The site on this bacterial CYTH domain-containing protein poses a mixed chemical problem. Its strands offer greasy side chains, while the adjoining loops present polar groups and exposed backbone. A binder has to cover the greasy surface while replacing the hydrogen bonds that any buried polar atoms would have made with water. Ours is a nanobody, with both chains numbered sequentially rather than by an antibody scheme. Every structure and binding outcome here is computed, not measured.

Target sequence: MGLEIERKFLVNHTLWQPSDNGILYRQGYIYTHNGNTVRVRIAGNKGYLTLKGKTKGSVRSEFEYEIPLDDAGEMLDTLCDRPLIEKIRFKQKIGELTWEIDNFLGENQGLTLAEVELKNENQKVILPSWVTEEVTHDRRYYNSNLAKNPYSKW

Starting nanobody: QVQLQESGGGLVQPGGSLTLSCAASGYTRNIYKYGWFRQAPGKENEGVAAIFTGPGKTTYADSVKGRFTISRDNAKDTVYLRMNSLKPEDTAIYYCASWKVDYAAGTNKKYWGQGTQVTVSS

Predicted structure:
């Protein structure tokens, strides 16, 4: 079993531009306690309910269910903690790697993060010209922290 | 649908200044970003500056940093590009672009203006 290894970067907004094929993500948490979460998400036109267990080492339980879109919308509006995380996610393949570029909206507007998943710690990454500062270990950019302390309040 | 109309282009001498305007009209709700792009003859389209509608954060291409300023006025539907210390290599057609969230489709939409010519020549 290999570790999932991700690197996270800021993006130059004049060099990287959103395409028309990005998917809108809206997500919120009904419950977060002792590493367990109940998350509602709308990705595009599909709704999801996700329960995640506490991380033990590199492993955590995850149960994800597609739910009716209208139910997901109501849950986001009435049952989730505020603020919600809203972002448009773009995928771009560069060489062997798929970059996920999240363009945040709402209270996190102005933030764009690029992530790439690596097979191992030593894998070389040719950085695209639109990548700027690496923020892999800056906890302010974690989704859970952005939900509690949005970018607009930094 | 969003319509973008640029204005303010023209002929200017090297070292001069010019301010471009971009007026957005139509269904402008949920626009989250505006950008200025330029295309010189025989060159690829390049990004020049961008501004987010919420926090007002701005970004610039290295070639224009310190010379160009992007801003929005109180109307929030008009974006400006103030260009100082203009050089012949700034000669191009300048385009305004906007990005809007389409919540119904779960995507974003991108809109372009028709462009305005800037010519820097003695």
């Amino acid at each position: 079993m290999g570790l999932e290894i991700e690197r996270k970067f800021l993006v130059n907004h004049t060099l990287w531009q959103p395409s028309d094929n990005g998917i809108l993500y809206r997500q919120g948490y009904i419950y977060t306690h002792n590493g367990n979460t109940v998350r509602v998400r709308i990705a595009g036109n599909k709704g999801y309910l996700t329960l995640k267990g506490k991380t033990k080492g590199s492993v955590r339980s995850e149960f994800e269910y597609e739910i009716p879109l209208d139910d997901a919308g109501e849950m986001l509006d009435t049952l989730c903690d505020r603020p919600l995380i809203e972002k448009i996610r773009f995928k771009q393949k560069i060489g062997e790697l798929t970059w996920e570029i999240d363009n945040f909206l709402g209270e996190n507007q102005g933030l764009t993060l690029a992530e790439v998943e690596l097979k191992n710690e030593n894998q070389k990454v040719i950085l695209p010209s639109w990548v700027t500062e690496e923020v892999t270990h800056d906890r302010r950019y974690y989704n859970s922290n952005l939900a509690k302390n949005p970018y607009s309040k930094w | 649908q969003v319509q973008l109309q640029e204005s303010g282009g023209g002929l200017v001498q090297p070292g001069g200044s010019l301010t471009l305007s971009c007026a957005a009209s139509g269904y402008t709700r949920n626009i989250y970003k505006y950008g200025w792009f330029r295309q010189a003859p025989g060159k690829e389209n390049e990004g020049v500056a961008a501004i987010f509608t919420g926090p007002g954060k701005t970004t610039y291409a290295d070639s224009v940093k310190g010379r160009f300023t992007i801003s929005r006025d109180n109307a929030k539907d008009t974006v400006y590009l103030r260009m100082n210390s203009l050089k012949p290599e700034d000669t191009a057609i300048y385009y305004c672009a906007s990005w809007k969230v389409d919540y119904a489709a779960g995507t974003n939409k991108k809109y372009w203006g028709q462009g305005t010519q800037v010519t820097v020549s003695s």

The starting design is our first lead. Its CDR1 and CDR2 loops face the target's His13, Gln17, Leu105 and Gln109, while CDR3 reaches across the target's Leu24, Ile88 and Phe90. Each variant is built on the current lead and compared with it.

I'd call isoleucine in place of the binder's Thr59 neutral for predicted binding. This CDR2 residue rests against the target's His13 before and after. Both side chains branch at the beta carbon, so similar shape probably suffices for that contact. We keep threonine.

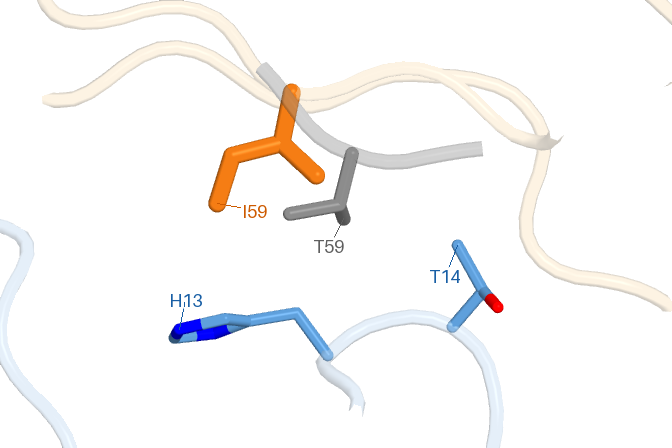
Isoleucine in place of Thr59 beside the target's His13 and Thr14, with the old side chain gray, the new one orange and target residues blue. Each close-up shows one of several predicted models, with close polar atoms joined by dashes; only those that persist from model to model count as bonds in the text.

With leucine in place of both Gly54 in CDR2 and Tyr103 in CDR3, the binder's hold is expected to loosen. Gly54 only grazes the target's Gln109, while Tyr103 lies against the target's Leu24 and hydrogen-bonds to its Glu86. The variant cannot be placed reliably on the target, so we have no new contacts to tell us which mutation is responsible. Neither is kept.

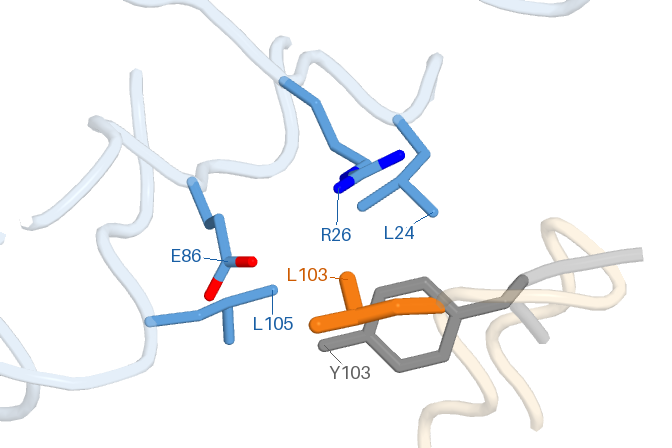
Leucine in place of Tyr103, with the target's Leu24, Arg26, Glu86 and Leu105.

The variant with tryptophan in place of Phe52 and proline in place of Asn108 honestly looks like a large step backward in the predictions. In the lead, Phe52 of CDR2 contacts the target's His13 and Gly110. Asn108 of CDR3 covers the target's Ile88 and Phe90 and bonds to its Ser19 backbone. Proline cannot donate a hydrogen bond and could distort the loop, but with paired mutations and no trustworthy model of the complex, that is a guess. We discard both.

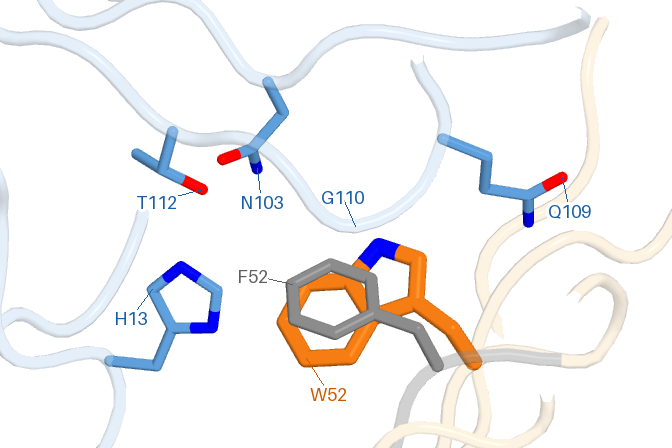
Tryptophan in place of Phe52, near the target's His13, Gln109 and Gly110.

Predicted binding with alanine in place of Gly54 improves. Where glycine brushes the target's Gln109, alanine hydrogen-bonds to it through the binder's backbone. The binder's Thr59 also gains bonds to the target's Thr14, although Trp99 and Asn108 lose theirs to the target's backbone. Alanine has fewer backbone conformations available than glycine, so it may steady CDR2 while adding little bulk. This becomes the current lead.

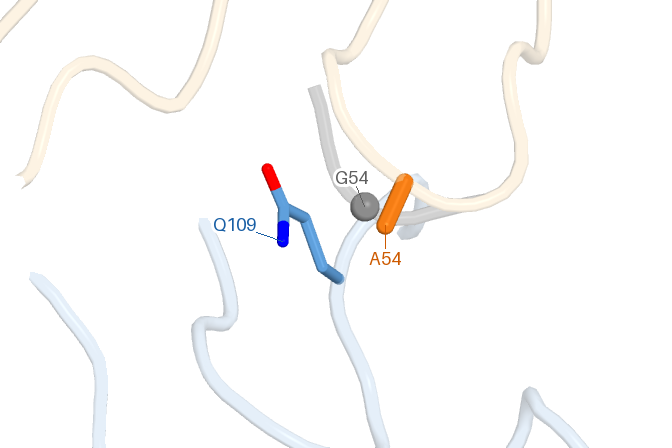
Alanine in place of Gly54, beside the target's Gln109.

I'd call methionine in place of Tyr32 a loser for predicted binding. The CDR1 tyrosine leans on the target's Leu105, whereas methionine only skims that residue and the target's Asn103 and Gln109. The binder's Lys57 also loses its bond to the target's Tyr151. A flexible chain probably fills this space less well than a broad ring, and tyrosine stays.

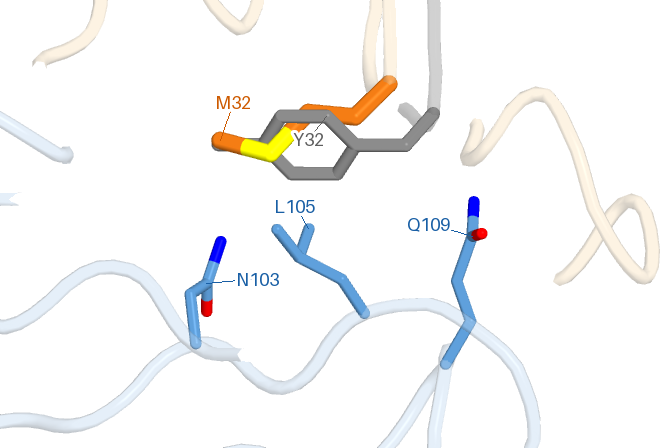
Methionine in place of Tyr32, with the target's Asn103, Leu105 and Gln109.

Provided isoleucine is in place of Ala54 and histidine in place of Thr107, the binder's modelled hold loosens sharply. Position 54 keeps its backbone bond to the target's Gln109. In CDR3, Thr107's bonds to the backbone of the target's Asn21 and Gly22 give way to histidine resting against the target's Ile23. Bulk at either position could be the trouble, and this variant cannot separate them. The lead is unchanged.

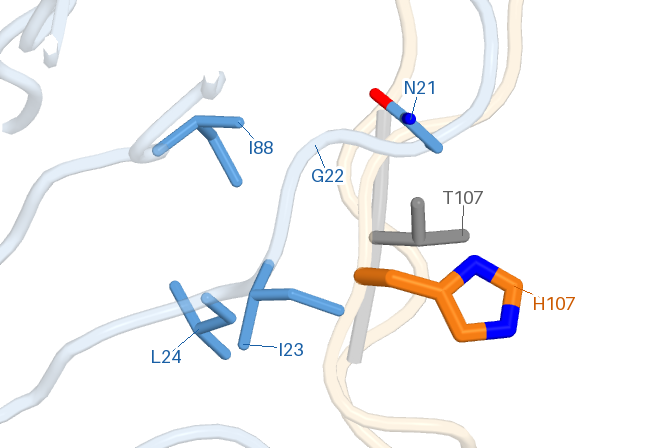
Histidine in place of Thr107, near the target's Asn21, Gly22 and Ile23.

The variant with asparagine in place of Val101 and alanine in place of Gly106 looks like a long step backward by computation. In the lead's CDR3, Val101 touches the target's Leu105, and Gly106 pairs backbone to backbone with the target's Leu24. No dependable binding geometry emerges for the variant. An amide may suit the greasy surface poorly, or a methyl may crowd the backbone pairing. Neither mutation goes forward.

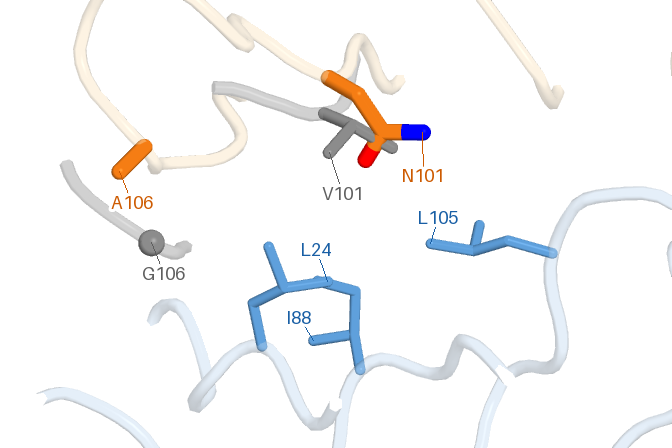
Asparagine in place of Val101 and alanine in place of Gly106, laid onto the earlier design's pose beside the target's Leu24, Ile88 and Leu105.

With tryptophan in place of Phe52 and asparagine in place of Pro55, computed binding improves. The larger ring meets the same target residues as phenylalanine: His13, Gln109 and Gly110. Asn55 bonds to the backbone of the target's Gln109, which proline hardly reaches. Elsewhere, the binder's Tyr32 and Lys33 gain bonds to the target's Asn103 and Gln17, respectively, while Thr59 loses those to Thr14. We cannot divide the credit, but tryptophan is evidently acceptable here, which casts more suspicion on the earlier Pro108. Both mutations join the current lead.

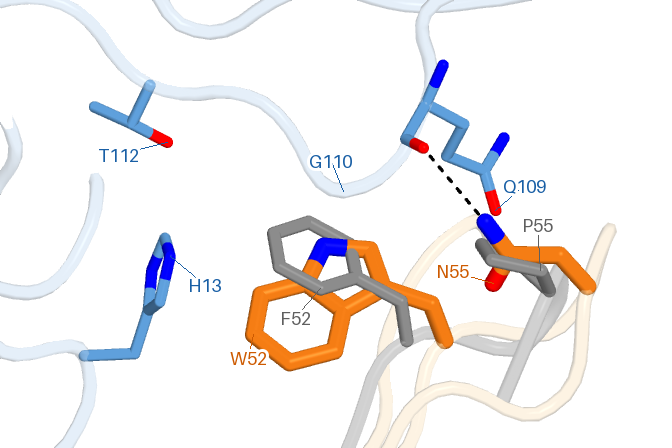
Tryptophan in place of Phe52 and asparagine in place of Pro55, with the target's His13, Gln109 and Gly110.

I'd call isoleucine in place of Lys33 a winner for predicted binding. This CDR1 position trades a hydrogen bond to the target's Gln17 for close contact with its His13. The binder's Asn45 and Ala50 gain backbone bonds to the target's Gln17 and Thr14, respectively, and Tyr32 now rests against the target's Asn103 instead of bonding to it. Lysine is costly to strip of water, so a compact hydrocarbon against the histidine ring may be the better bargain. This is the new current lead.

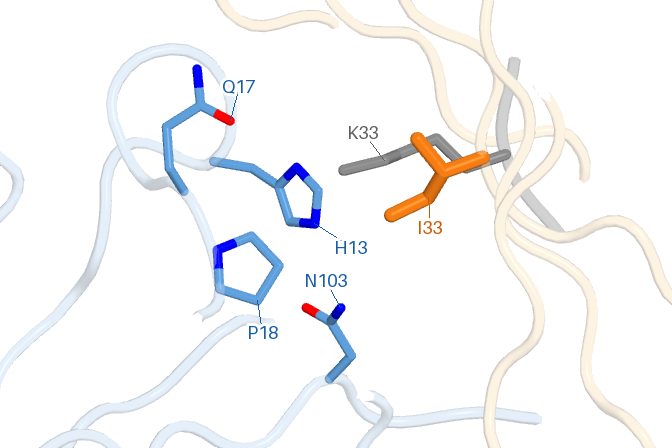
Isoleucine in place of Lys33, near the target's His13 and Gln17.

With valine in place of Tyr32, the binder's hold is predicted to loosen greatly. Valine still reaches the target's Leu105 but falls short of its Asn103, and the binder's Ala50 and Thr59 lose bonds to the target's Thr14. Some contacts appear elsewhere, yet a small hydrophobic group seems a poor substitute for the ring. We retain tyrosine.

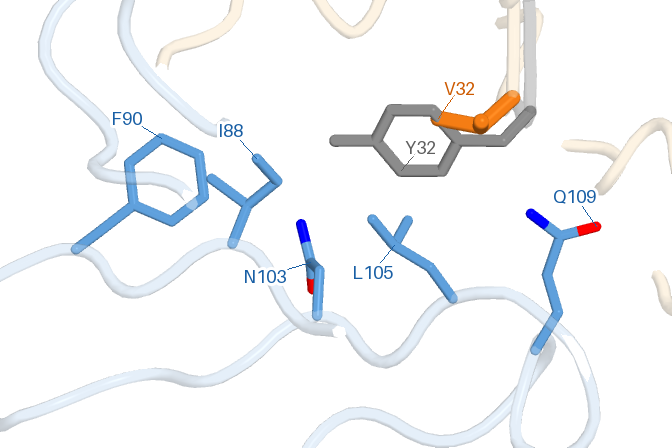
Valine in place of Tyr32, with the target's Asn103, Leu105 and Gln109.

Honestly, the variant with glutamine in place of Thr107 looks like a wash in the predictions. Threonine's bonds to the backbone of the target's Asn21 and Gly22 disappear, leaving only glancing contacts nearby. Those bonds apparently add little, so their loss alone is unlikely to explain the earlier result with Ile54 and His107. Threonine stays.

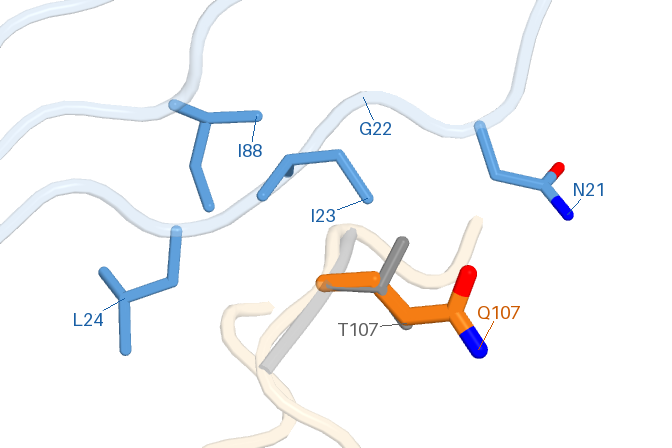
Glutamine in place of Thr107, beside the target's Asn21 through Leu24 and Ile88.

Modelled binding with phenylalanine in place of Tyr103 holds. The ring still lies against the target's Leu24, but the hydrogen bond to its Glu86 goes with the hydroxyl. That bond may do little more than repay the cost of displacing water. The lead keeps its tyrosine.

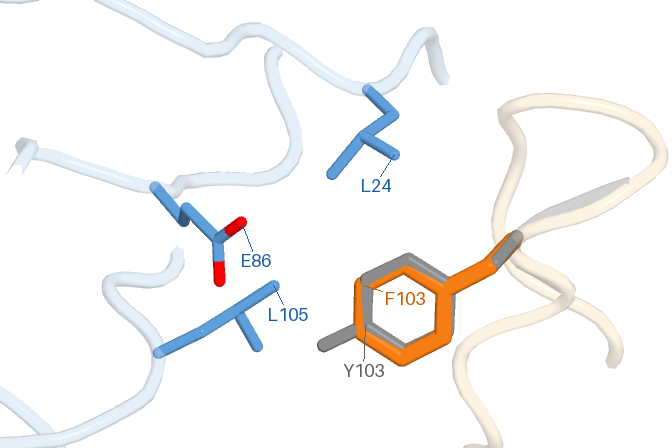
Phenylalanine in place of Tyr103, with the target's Leu24, Glu86 and Leu105.

I'd call lysine in place of Thr59 a heavy loser for predicted binding. In the current lead, Thr59 is again bonded to the target's Thr14, through both backbone and side chain. Lysine gives this up to lie against the target's His13, and the binder's Ile33, Asn45 and Ala50 lose their contacts with that target loop. Since isoleucine is tolerated in the starting design, length or charge may matter more than the missing hydroxyl. We discard the mutation.

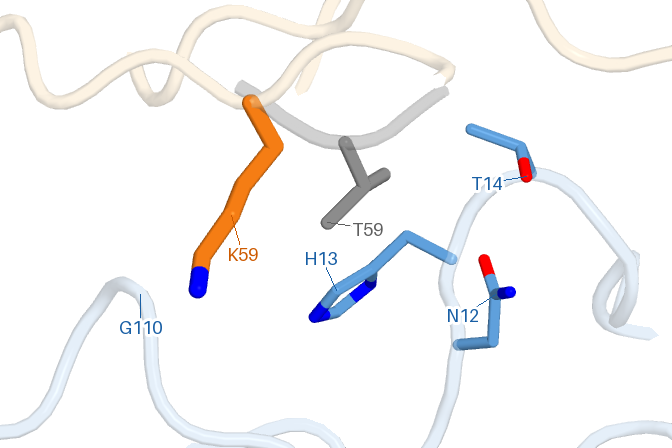
Lysine in place of Thr59, near the target's Asn12, His13 and Thr14.

Provided arginine is in place of Tyr32, the binder's computed hold weakens markedly. Contact with the target's Leu105 survives, contact with its Asn103 goes, and the binder's Val101 gains the target's Ile88. These modest shifts don't explain so large a drop, though a charge beside greasy residues is plausibly costly. The lead stands.

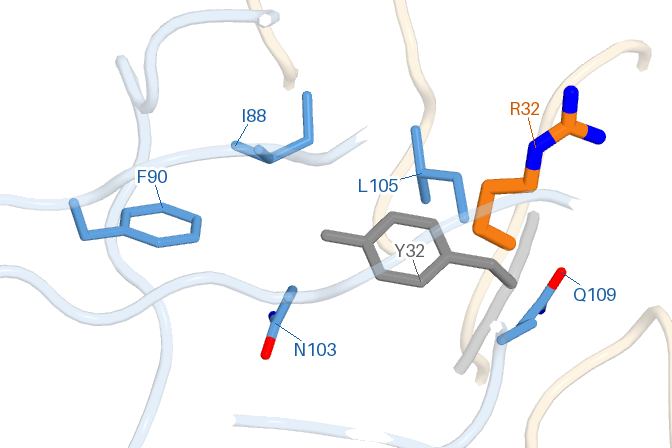
Arginine in place of Tyr32, with the target's Ile88, Asn103 and Leu105.

The variant with glutamate in place of Tyr32 looks like a major step backward in the modelling. Glutamate touches the target's Leu105 and bonds to its Gln109 but leaves its Asn103, and the binder's Ile33 loses the target's His13. Since either charge and the uncharged replacements all fare worse, the missing ring is the likelier common cause. Tyrosine remains.

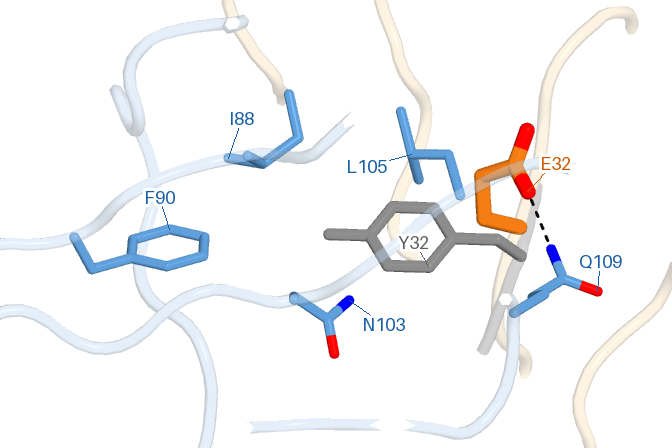
Glutamate in place of Tyr32, with the target's Asn103, Leu105 and Gln109.

With leucine in place of both Tyr32 and Asn108, predicted binding worsens greatly. Leu32 keeps the target's Leu105 but misses its Asn103. Leu108 covers the target's Ile88 and Phe90 as asparagine does, while its backbone partner on the target shifts from Asn21 to Gly22. The result fits the pattern at position 32, though Leu108 may contribute. Neither is kept.

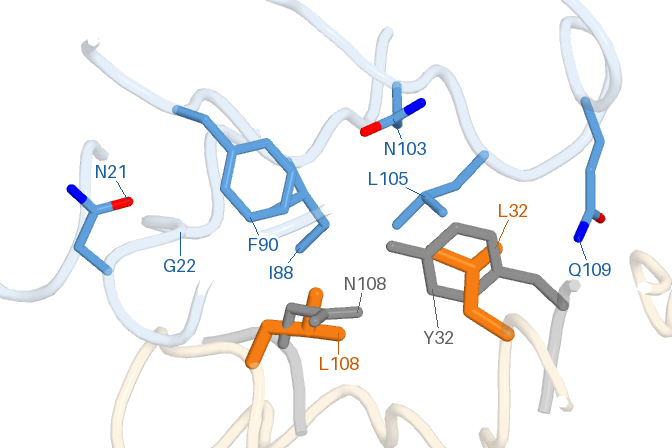
Leucine in place of Tyr32 and Asn108, near the target's Gly22, Ile88, Phe90, Asn103 and Leu105.

The best design overall carries Ile33, Trp52, Ala54 and Asn55. It is predicted to bind far better than the start, with a confidently modelled interface.

Final nanobody: QVQLQESGGGLVQPGGSLTLSCAASGYTRNIYIYGWFRQAPGKENEGVAAIWTANGKTTYADSVKGRFTISRDNAKDTVYLRMNSLKPEDTAIYYCASWKVDYAAGTNKKYWGQGTQVTVSS

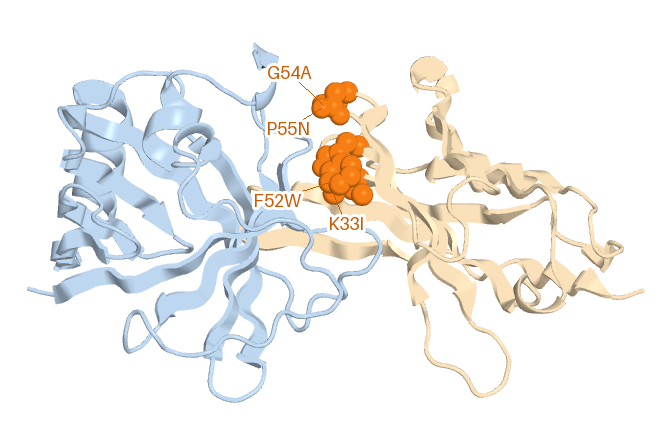
The whole final complex, with the target pale blue, the binder pale orange and side chains that differ from the start as orange spheres.

For this target, the predictions favor tyrosine at binder position 32, spanning the target's Asn103 and Leu105, and a compact hydrophobic side chain at 33 against its His13. In CDR2, they favor a small alanine at 54 and the pairing of Trp52 with Asn55 around the target's Gln109 and Gly110, with a short threonine at 59 meeting its Thr14. In CDR3, either tyrosine or phenylalanine at 103 serves against the target's Leu24, and 107 accepts threonine or glutamine.

The predictions argue most clearly against nonaromatic residues at binder position 32 and lysine at 59. Bulky side chains at 54 and replacements for Val101, Gly106 or Asn108 also warrant caution, although that evidence comes only from paired mutations. Overall, they favor side chains that fit the surface and preserve pairing with the target's loops, while some side-chain hydrogen bonds appear dispensable.